Student: The target is a BPSL0067 family protein, with this sequence: MAYIYTKVSDLEGKEKVGTTQCVALVQFYAGAPNHRGWKAGAAVLDNKDIQPGTAIATFVNGHYPSNSTGNHAALFIRHGINGFWVMDQWKDDRPADQNKKPTISSRFISSRGLTQRANGAWPNASNNADAYSVIEMR

The starting minibinder is: DDEEVEAELRRLFRLYRRFQRRYGRRFRRLFRAFRRAVRTSPDKRELVKEFSALLQNMAEDLREAA

Structure prediction before any mutation:
């Protein structure tokens, strides 16, 4: 079943939670379990009925990879024209990272029109709307 | 401010025209969708952000394709 925090829009500007990693947001607010057990539900771009606040993530072959770069988890807000809005956070722990995230904040993730790789990965997954599916448990 | 939003939309449309030859049919469909949305939307600030994200991703994809 999906994990949902219906008050997702109220999070704009709030302090980051937990470890400040992206997964901590969906666990803290939407009650998502440990990311090791996550399975890919419906692709977000194909799900017109997805509820605001639904926990979503990038997946590779149906699983959330533990040690790959480029993975991301967020709370869905709404569809836009060529992508969707999310509420997310991430840890600002890399010195060269120009995309600082001081608070929980919303952003638009756009479809890139790129083809999924043969190994199941998506190019630039965290910033590619095509890579996101609803978080479910097996 | 509506005036600032309209100026930013004009800037984004100019940037779009610079890239349109490189993207073709997909880009023309998206451009037309954004133009329609700008005419009818009560909150154009979201559209500015959506269009900016689209153009940023297109520029990154062109750089990666080179």
């Amino acid at each position: 079943m999906a994990y949902i925090y219906t008050k997702v829009s109220d999070l704009e500007g709030k302090e980051k939670v937990g470890t400040t990693q992206c997964v901590a947001l969906v666990q803290f607010y939407a009650g998502a379990p440990n990311h090791r057990g996550w399975k890919a539900g419906a692709a977000v771009l194909d799900n017109k009925d997805i509820q605001p606040g639904t926990a979503i993530a990038t997946f590779v072959n149906g699983h959330y990879p533990s040690n790959s770069t480029g993975n991301h988890a967020a709370l869905f807000i709404r569809h836009g024209i060529n992508g969707f809005w999310v509420m997310d956070q991430w840890k600002d722990d890399r010195p060269a990272d120009q995309n600082k995230k001081p608070t929980i904040s919303s952003r638009f993730i756009s479809s890139r029109g790129l083809t999924q790789r043969a190994n199941g990965a998506w190019p630039n997954a965290s910033n590619n709307a095509d890579a996101y599916s609803v978080i479910e448990m097996r | 401010d509506d005036e600032e939003v309209e100026a930013e939309l004009r800037r984004l449309f100019r940037l779009y025209r610079r890239f349109q030859r490189r993207y073709g049919r997909r880009f023309r469909r998206l451009f037309r969708a954004f133009r329609r949305a700008v005419r009818t939307s009560p909150d154009k600030r979201e559209l500015v952000k959506e269009f900016s994200a689209l153009l940023q991703n297109m520029a990154e994809d062109l750089r990666e394709a080179a």

All structures and binding effects here are computed predictions, not measurements.

What happens with the binder substitutions L30R, F34W, E50D and E64L?

Tutor: Predicted affinity is about the same, so the start remains the best design so far. In helix 2, R30 still touches target N82 and adds hydrogen bonds to the S111 and R112 backbone, while W34 stays against target I81. In helix 3, D50 trades a hydrogen bond to the I81 backbone for a salt bridge with target R78, and L64 makes no lasting contact. The binder shifts and its N57 leaves R112, so gains may offset losses.

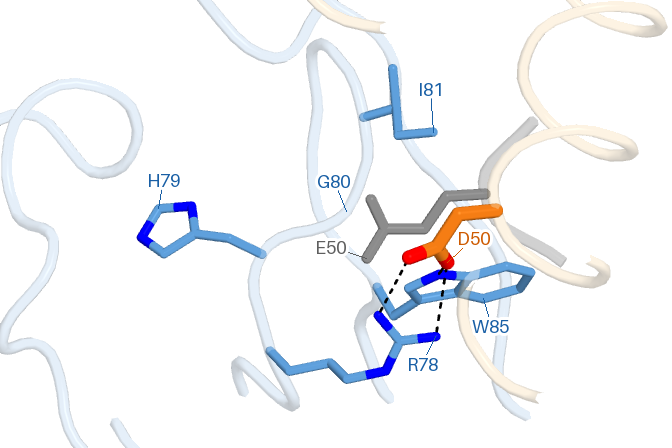
E50D near target R78, I81 and W85, with the old binder laid onto the new pose, the old side chain gray, the new one orange and target residues blue. In every panel, a dashed line is a polar contact in that particular model; the text counts only contacts that most of the models share.

Student: What about F34L, E46Q, E50F and N57Y?

Tutor: This mutant is far less likely to bind, by the model, and has no reliable placement. Originally, binder E46 pairs with target R78, and E50 hydrogen-bonds to target W85 and the I81 backbone. Phenylalanine cannot make those hydrogen bonds, a plausible cost, though four substitutions change together.

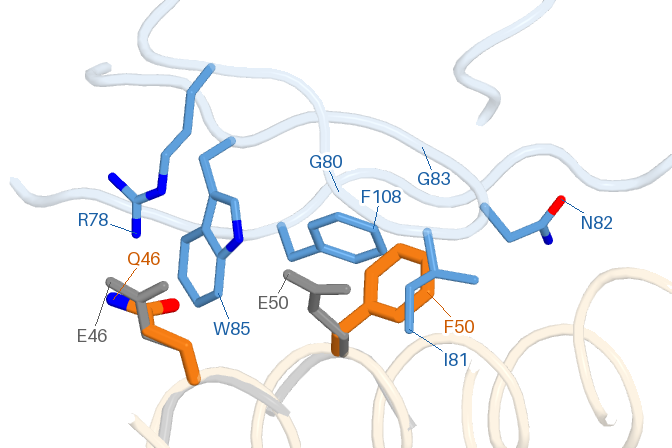
E50F and E46Q near target R78, I81 and W85, with the mutant laid onto the earlier pose.

Student: And F34S, K49E, L54Y and D61E?

Tutor: They are predicted to weaken binding greatly, leaving no dependable structure. In the start, binder F34 rests on target I81, K49 lies against target W85, and D61 pairs with target R112. Serine offers little nonpolar surface and K49E reverses a charge, so either could contribute.

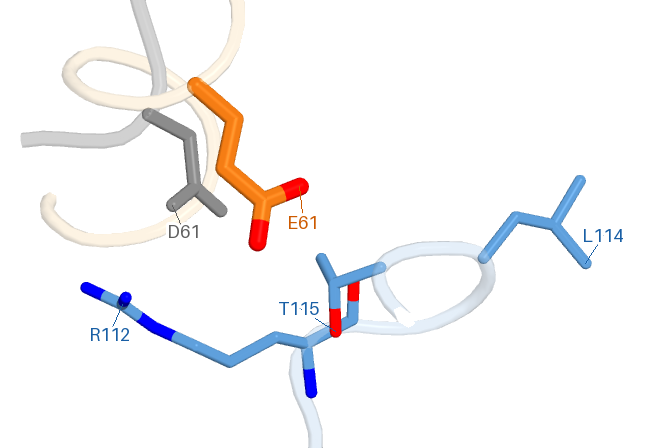
D61E beside target R112, L114 and T115.

Student: What does E50Q do alone?

Tutor: Predicted affinity is lower, and the new contacts are uncertain. Glutamine is about the size of glutamate but uncharged, which may weaken the hydrogen bonds to target I81 and W85 in this setting.

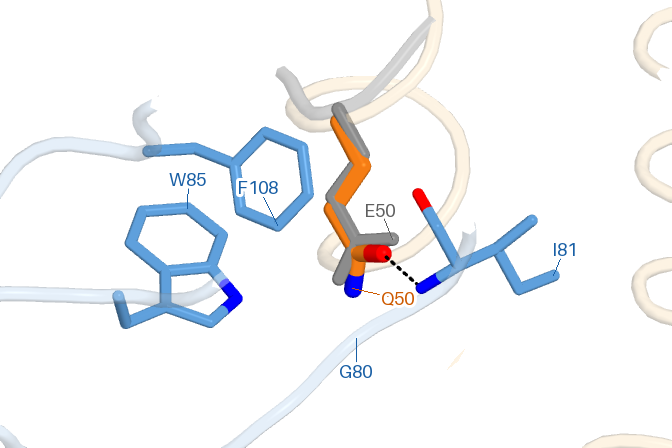
E50Q among target G80, I81, W85 and F108.

Student: How do R26Y, L30H and N57S fare?

Tutor: By the model, they make binding less likely. The original side chains meet a pair of target regions: R26 bonds to the S111 backbone and N57 leans on neighboring R112, while L30 touches N82. The mutant cannot be placed with confidence, so which change matters is unclear.

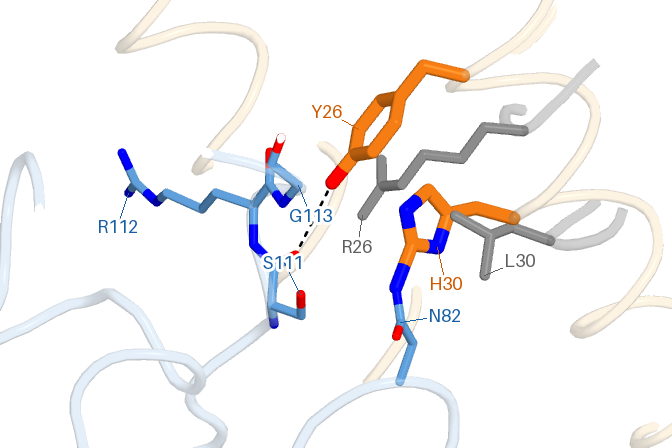
R26Y and L30H near target N82, S111 and R112.

Student: What comes of A33V, F34Y and E46Q?

Tutor: Predicted affinity hardly moves, and the mutant is not kept. V33 and Y34 both sit against target I81. Q46 replaces the salt bridge to target R78 with a hydrogen bond and stays on W85, while binder N57 gains hydrogen bonds to target S110 and R112. The charge at 46 seems dispensable in this combination.

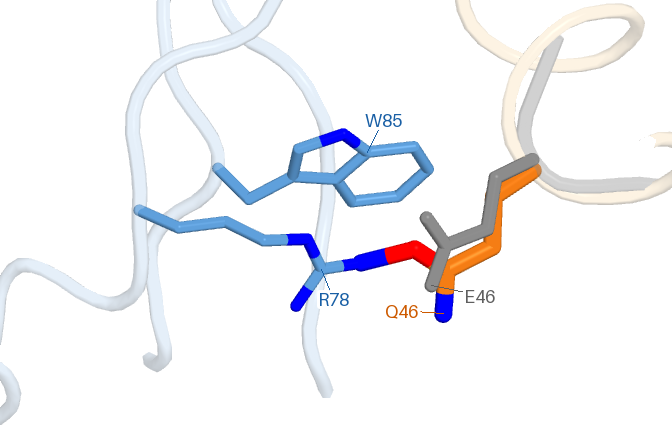
E46Q beside target R78 and W85.

Student: What about R26Q, F34V and D61R?

Tutor: This set is predicted to weaken binding, and no trustworthy pose emerges. D61R puts a positive charge where an acid pairs with target R112, so repulsion is plausible. The other substitutions may also disturb contacts with target S111 and I81.

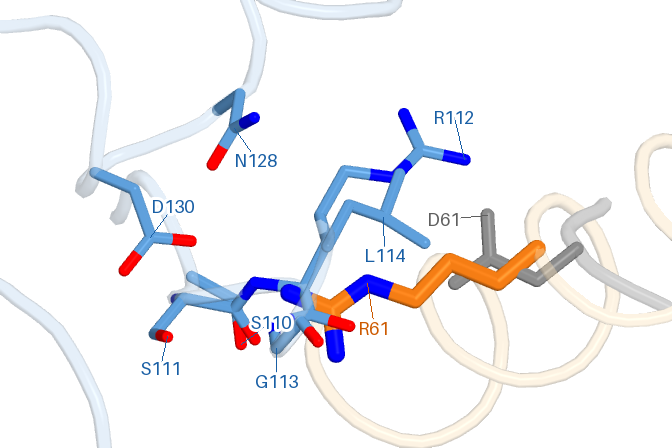
D61R near target R112 and L114, with the mutant laid onto the earlier pose.

Student: And A37W by itself?

Tutor: Predicted affinity is far lower. Binder A37, in helix 2, only grazes target I81. There may be no room for tryptophan here, though the mutant has no reliable structure to confirm a clash.

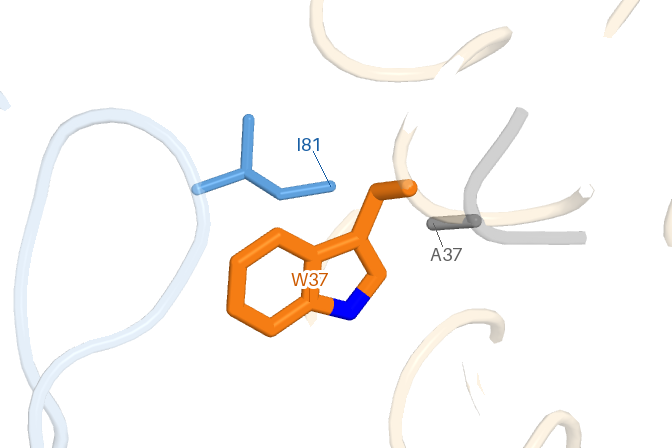
A37W beside target I81.

Student: What happens with R26H, A33V, F34V and L54S?

Tutor: The mutant is about as likely to bind, by the model, so the start stays. H26 loses the bond to target S111, and V34 only brushes target I81. However, binder V33, L47 and E50 now pack against I81, S54 hydrogen-bonds to target N82, and N57 bonds to target S110. These gains may compensate.

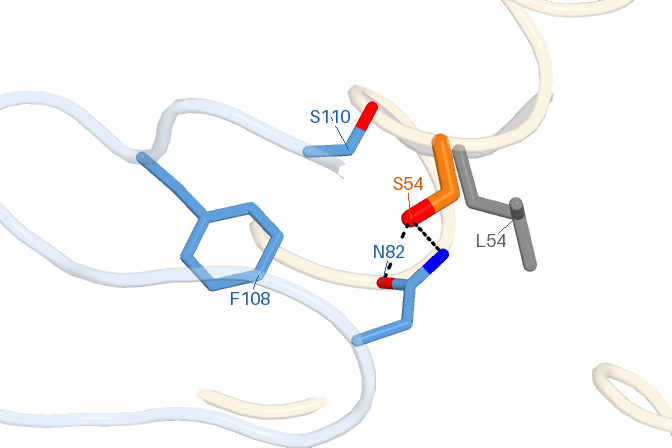
L54S near target N82, F108 and S110.

Student: How about R26L, L30M and E64D?

Tutor: They lower predicted affinity and leave the placement unresolved. Leucine cannot reproduce the hydrogen bond from R26 to target S111. The changes at L30, against target N82, and E64, which skims target N124, cannot be judged separately.

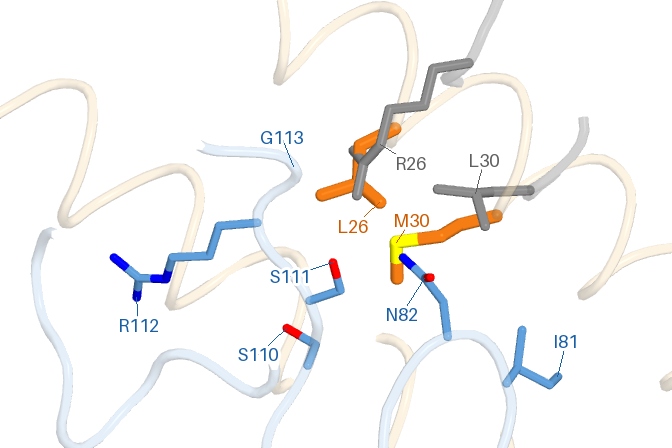
R26L and L30M near target N82, S111 and R112.

Student: What do E46D, K49R and E50N do?

Tutor: They are predicted to leave binding much as it is, and are not carried forward. D46 keeps the salt bridge to target R78, and R49 still lies on target W85. N50 holds the bond to the target's I81 backbone but loses W85, while binder A53 and L54 settle against target F108. A neutral residue at 50 is thus tolerated in this company.

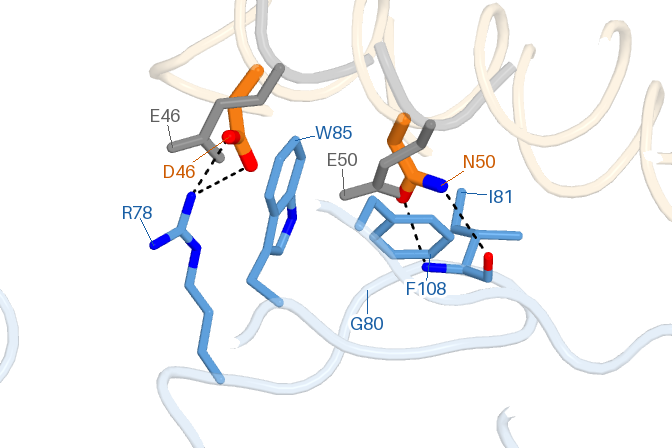
E50N and E46D among target R78, I81, W85 and F108.

Student: And R26I alone?

Tutor: Binding is less likely, by the model, with no clear pose. Isoleucine's side chain cannot bond to the target's S111 backbone. The earlier H26 mutant loses that bond too without an overall penalty, so perhaps its added contacts compensate, or a polar residue suits this spot better.

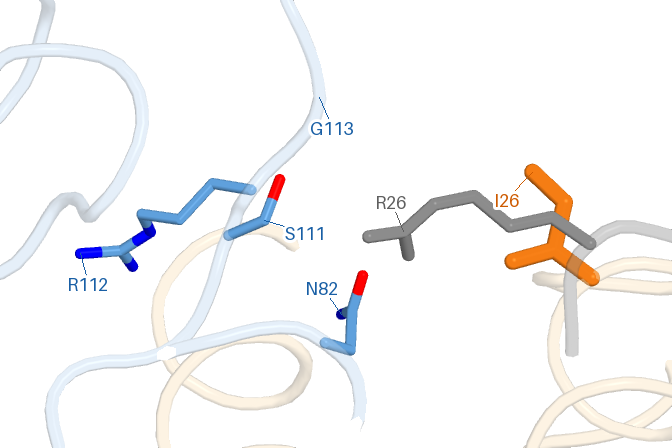
R26I near target N82, S111 and R112.

Student: What about A33M, A53Y, N57Q and D61W?

Tutor: Predicted affinity is much lower. D61W removes a salt bridge to target R112, and A53Y puts a large ring where alanine just reaches target F108 and S110. Lost charge pairing and crowding are both possible, but the structure is too uncertain to tell.

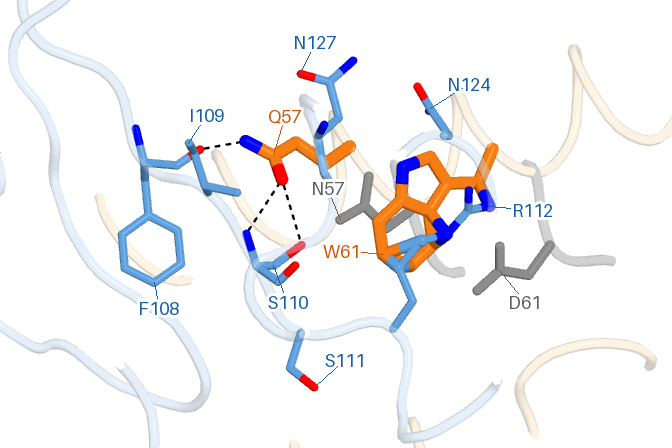
N57Q and D61W near target S110, R112, N124 and N127.

Student: What does E50F do on its own?

Tutor: It is predicted to weaken binding sharply, and no convincing pose remains. Although E50 lies against the target's aromatic W85 and F108, it also hydrogen-bonds to W85 and the I81 backbone. The position appears to need a polar tip, which a bulky phenyl ring lacks.

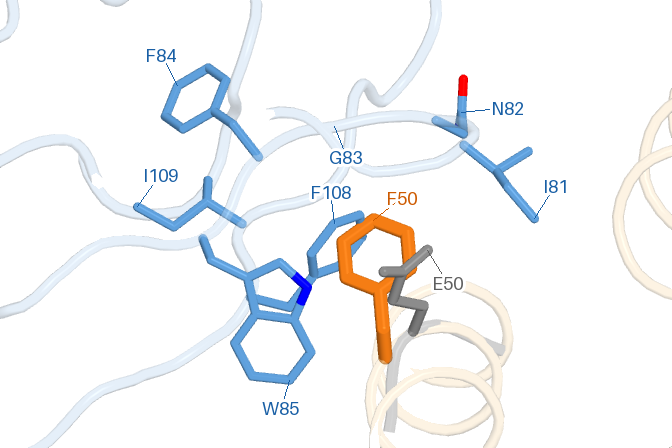
E50F near target I81, W85 and F108, with the mutant laid onto the earlier pose.

Student: How does L54T fare?

Tutor: Predicted affinity is higher, and this becomes the best design so far. Like leucine, T54 in helix 3 only brushes target N82 and S110, and it now grazes F108 too. Nearby, binder N57 gains hydrogen bonds to target S110 and N127, and through its own backbone to R112. The smaller side chain may let the helix settle more closely.

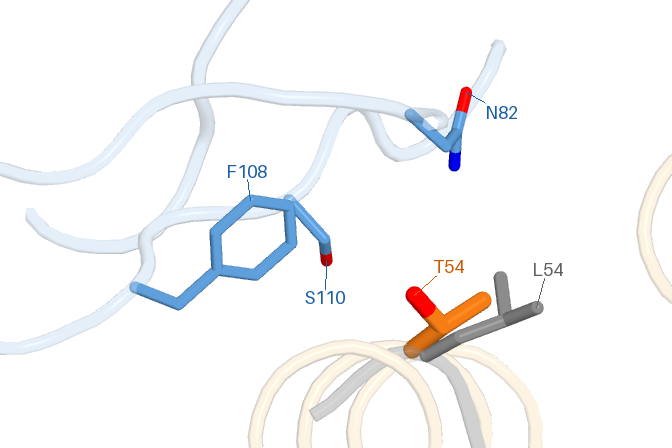
L54T near target N82, F108 and S110.

Student: What happens on adding E46D, V48A, E50Q and M58R?

Tutor: The mutant is more likely to bind, by the model, and all four are kept. D46 retains the salt bridge to target R78 and adds a hydrogen bond to W85. Q50 gives up the bonds that E50 makes to those residues in the L54T design, but keeps its aromatic packing and its bond to the target's I81 backbone. Unlike methionine, R58 lies along target R112 and bonds to its backbone. Position 48 makes no stable contact either way. Since E50Q alone is unfavorable in the start, its new neighbors may compensate, but none can take sole credit.

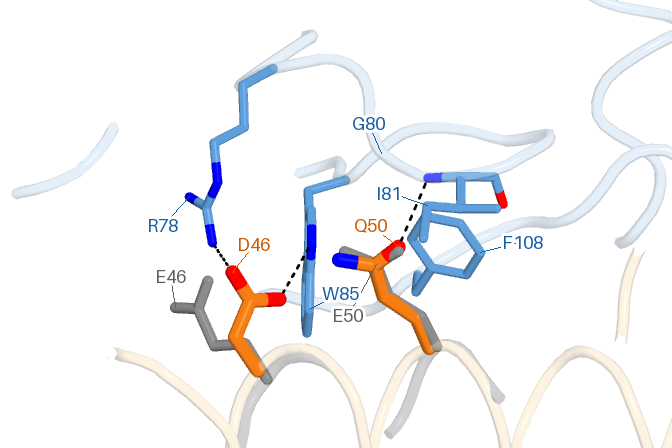
E50Q and E46D among target R78, I81, W85 and F108.

Student: And adding A33R, S52A and A53V?

Tutor: Together they are predicted to strengthen binding, giving a new best design so far. R33 packs against target I81, which alanine only grazes, and V53 keeps the contact with target F108 using a larger nonpolar group. Position 52 has no consistent contact before or after. Binder T54 gains a hydrogen bond to target S110, while N57 loses its bonds to target S110 and N127. Better packing may outweigh those losses.

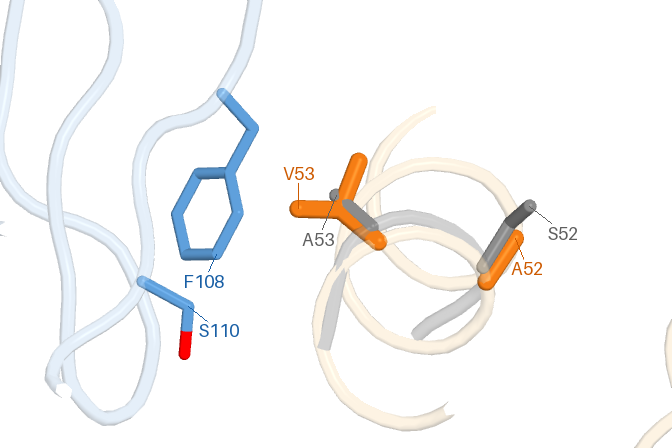
A53V and S52A near target F108 and S110.

Student: Which design is best overall, and what does this target want from a binder?

Tutor: The best carries A33R, E46D, V48A, E50Q, S52A, A53V, L54T and M58R, and its predicted affinity is far higher than the start's. Its sequence is: DDEEVEAELRRLFRLYRRFQRRYGRRFRRLFRRFRRAVRTSPDKRDLAKQFAVTLQNRAEDLREAA

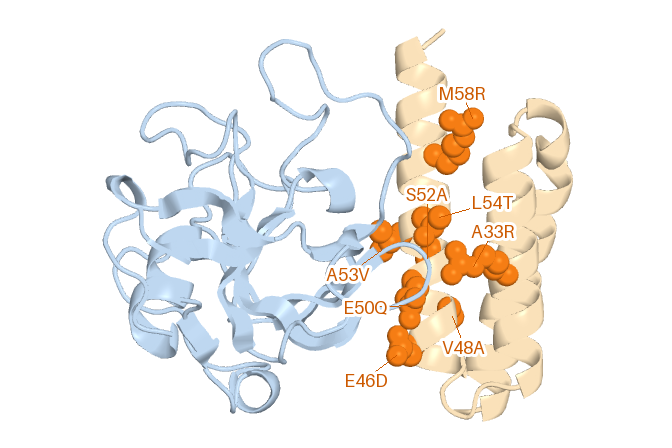
The whole final complex, with the target pale blue, the binder pale orange and side chains that differ from the start as orange spheres.

Tutor: In this confidently modelled interface, helix 3 makes most of the contacts. The predictions favor an acid, or at least a hydrogen-bonding group, at binder position 46 facing target R78, and a long side chain such as lysine at 49 along target W85. Position 50 suits a modest polar residue that can reach the target's I81 backbone, with neutral amides tolerated only alongside other substitutions. Valine at 53 meets target F108, and threonine at 54 bonds to target S110, with L54T the only gain isolated by a single substitution. Binder N57, E60 and D61 surround target R112 with hydrogen bonds and negative charge.

On helix 2, the predictions favor packing from L30 against target N82, and from R33 and F34 against target I81. They also favor keeping R26, although its bond to target S111 is not among the final contacts. They disfavor isoleucine at 26 and, most clearly, tryptophan at 37 or phenylalanine at 50. Removing the acid at 61 also looks risky, though that evidence comes only from combined substitutions.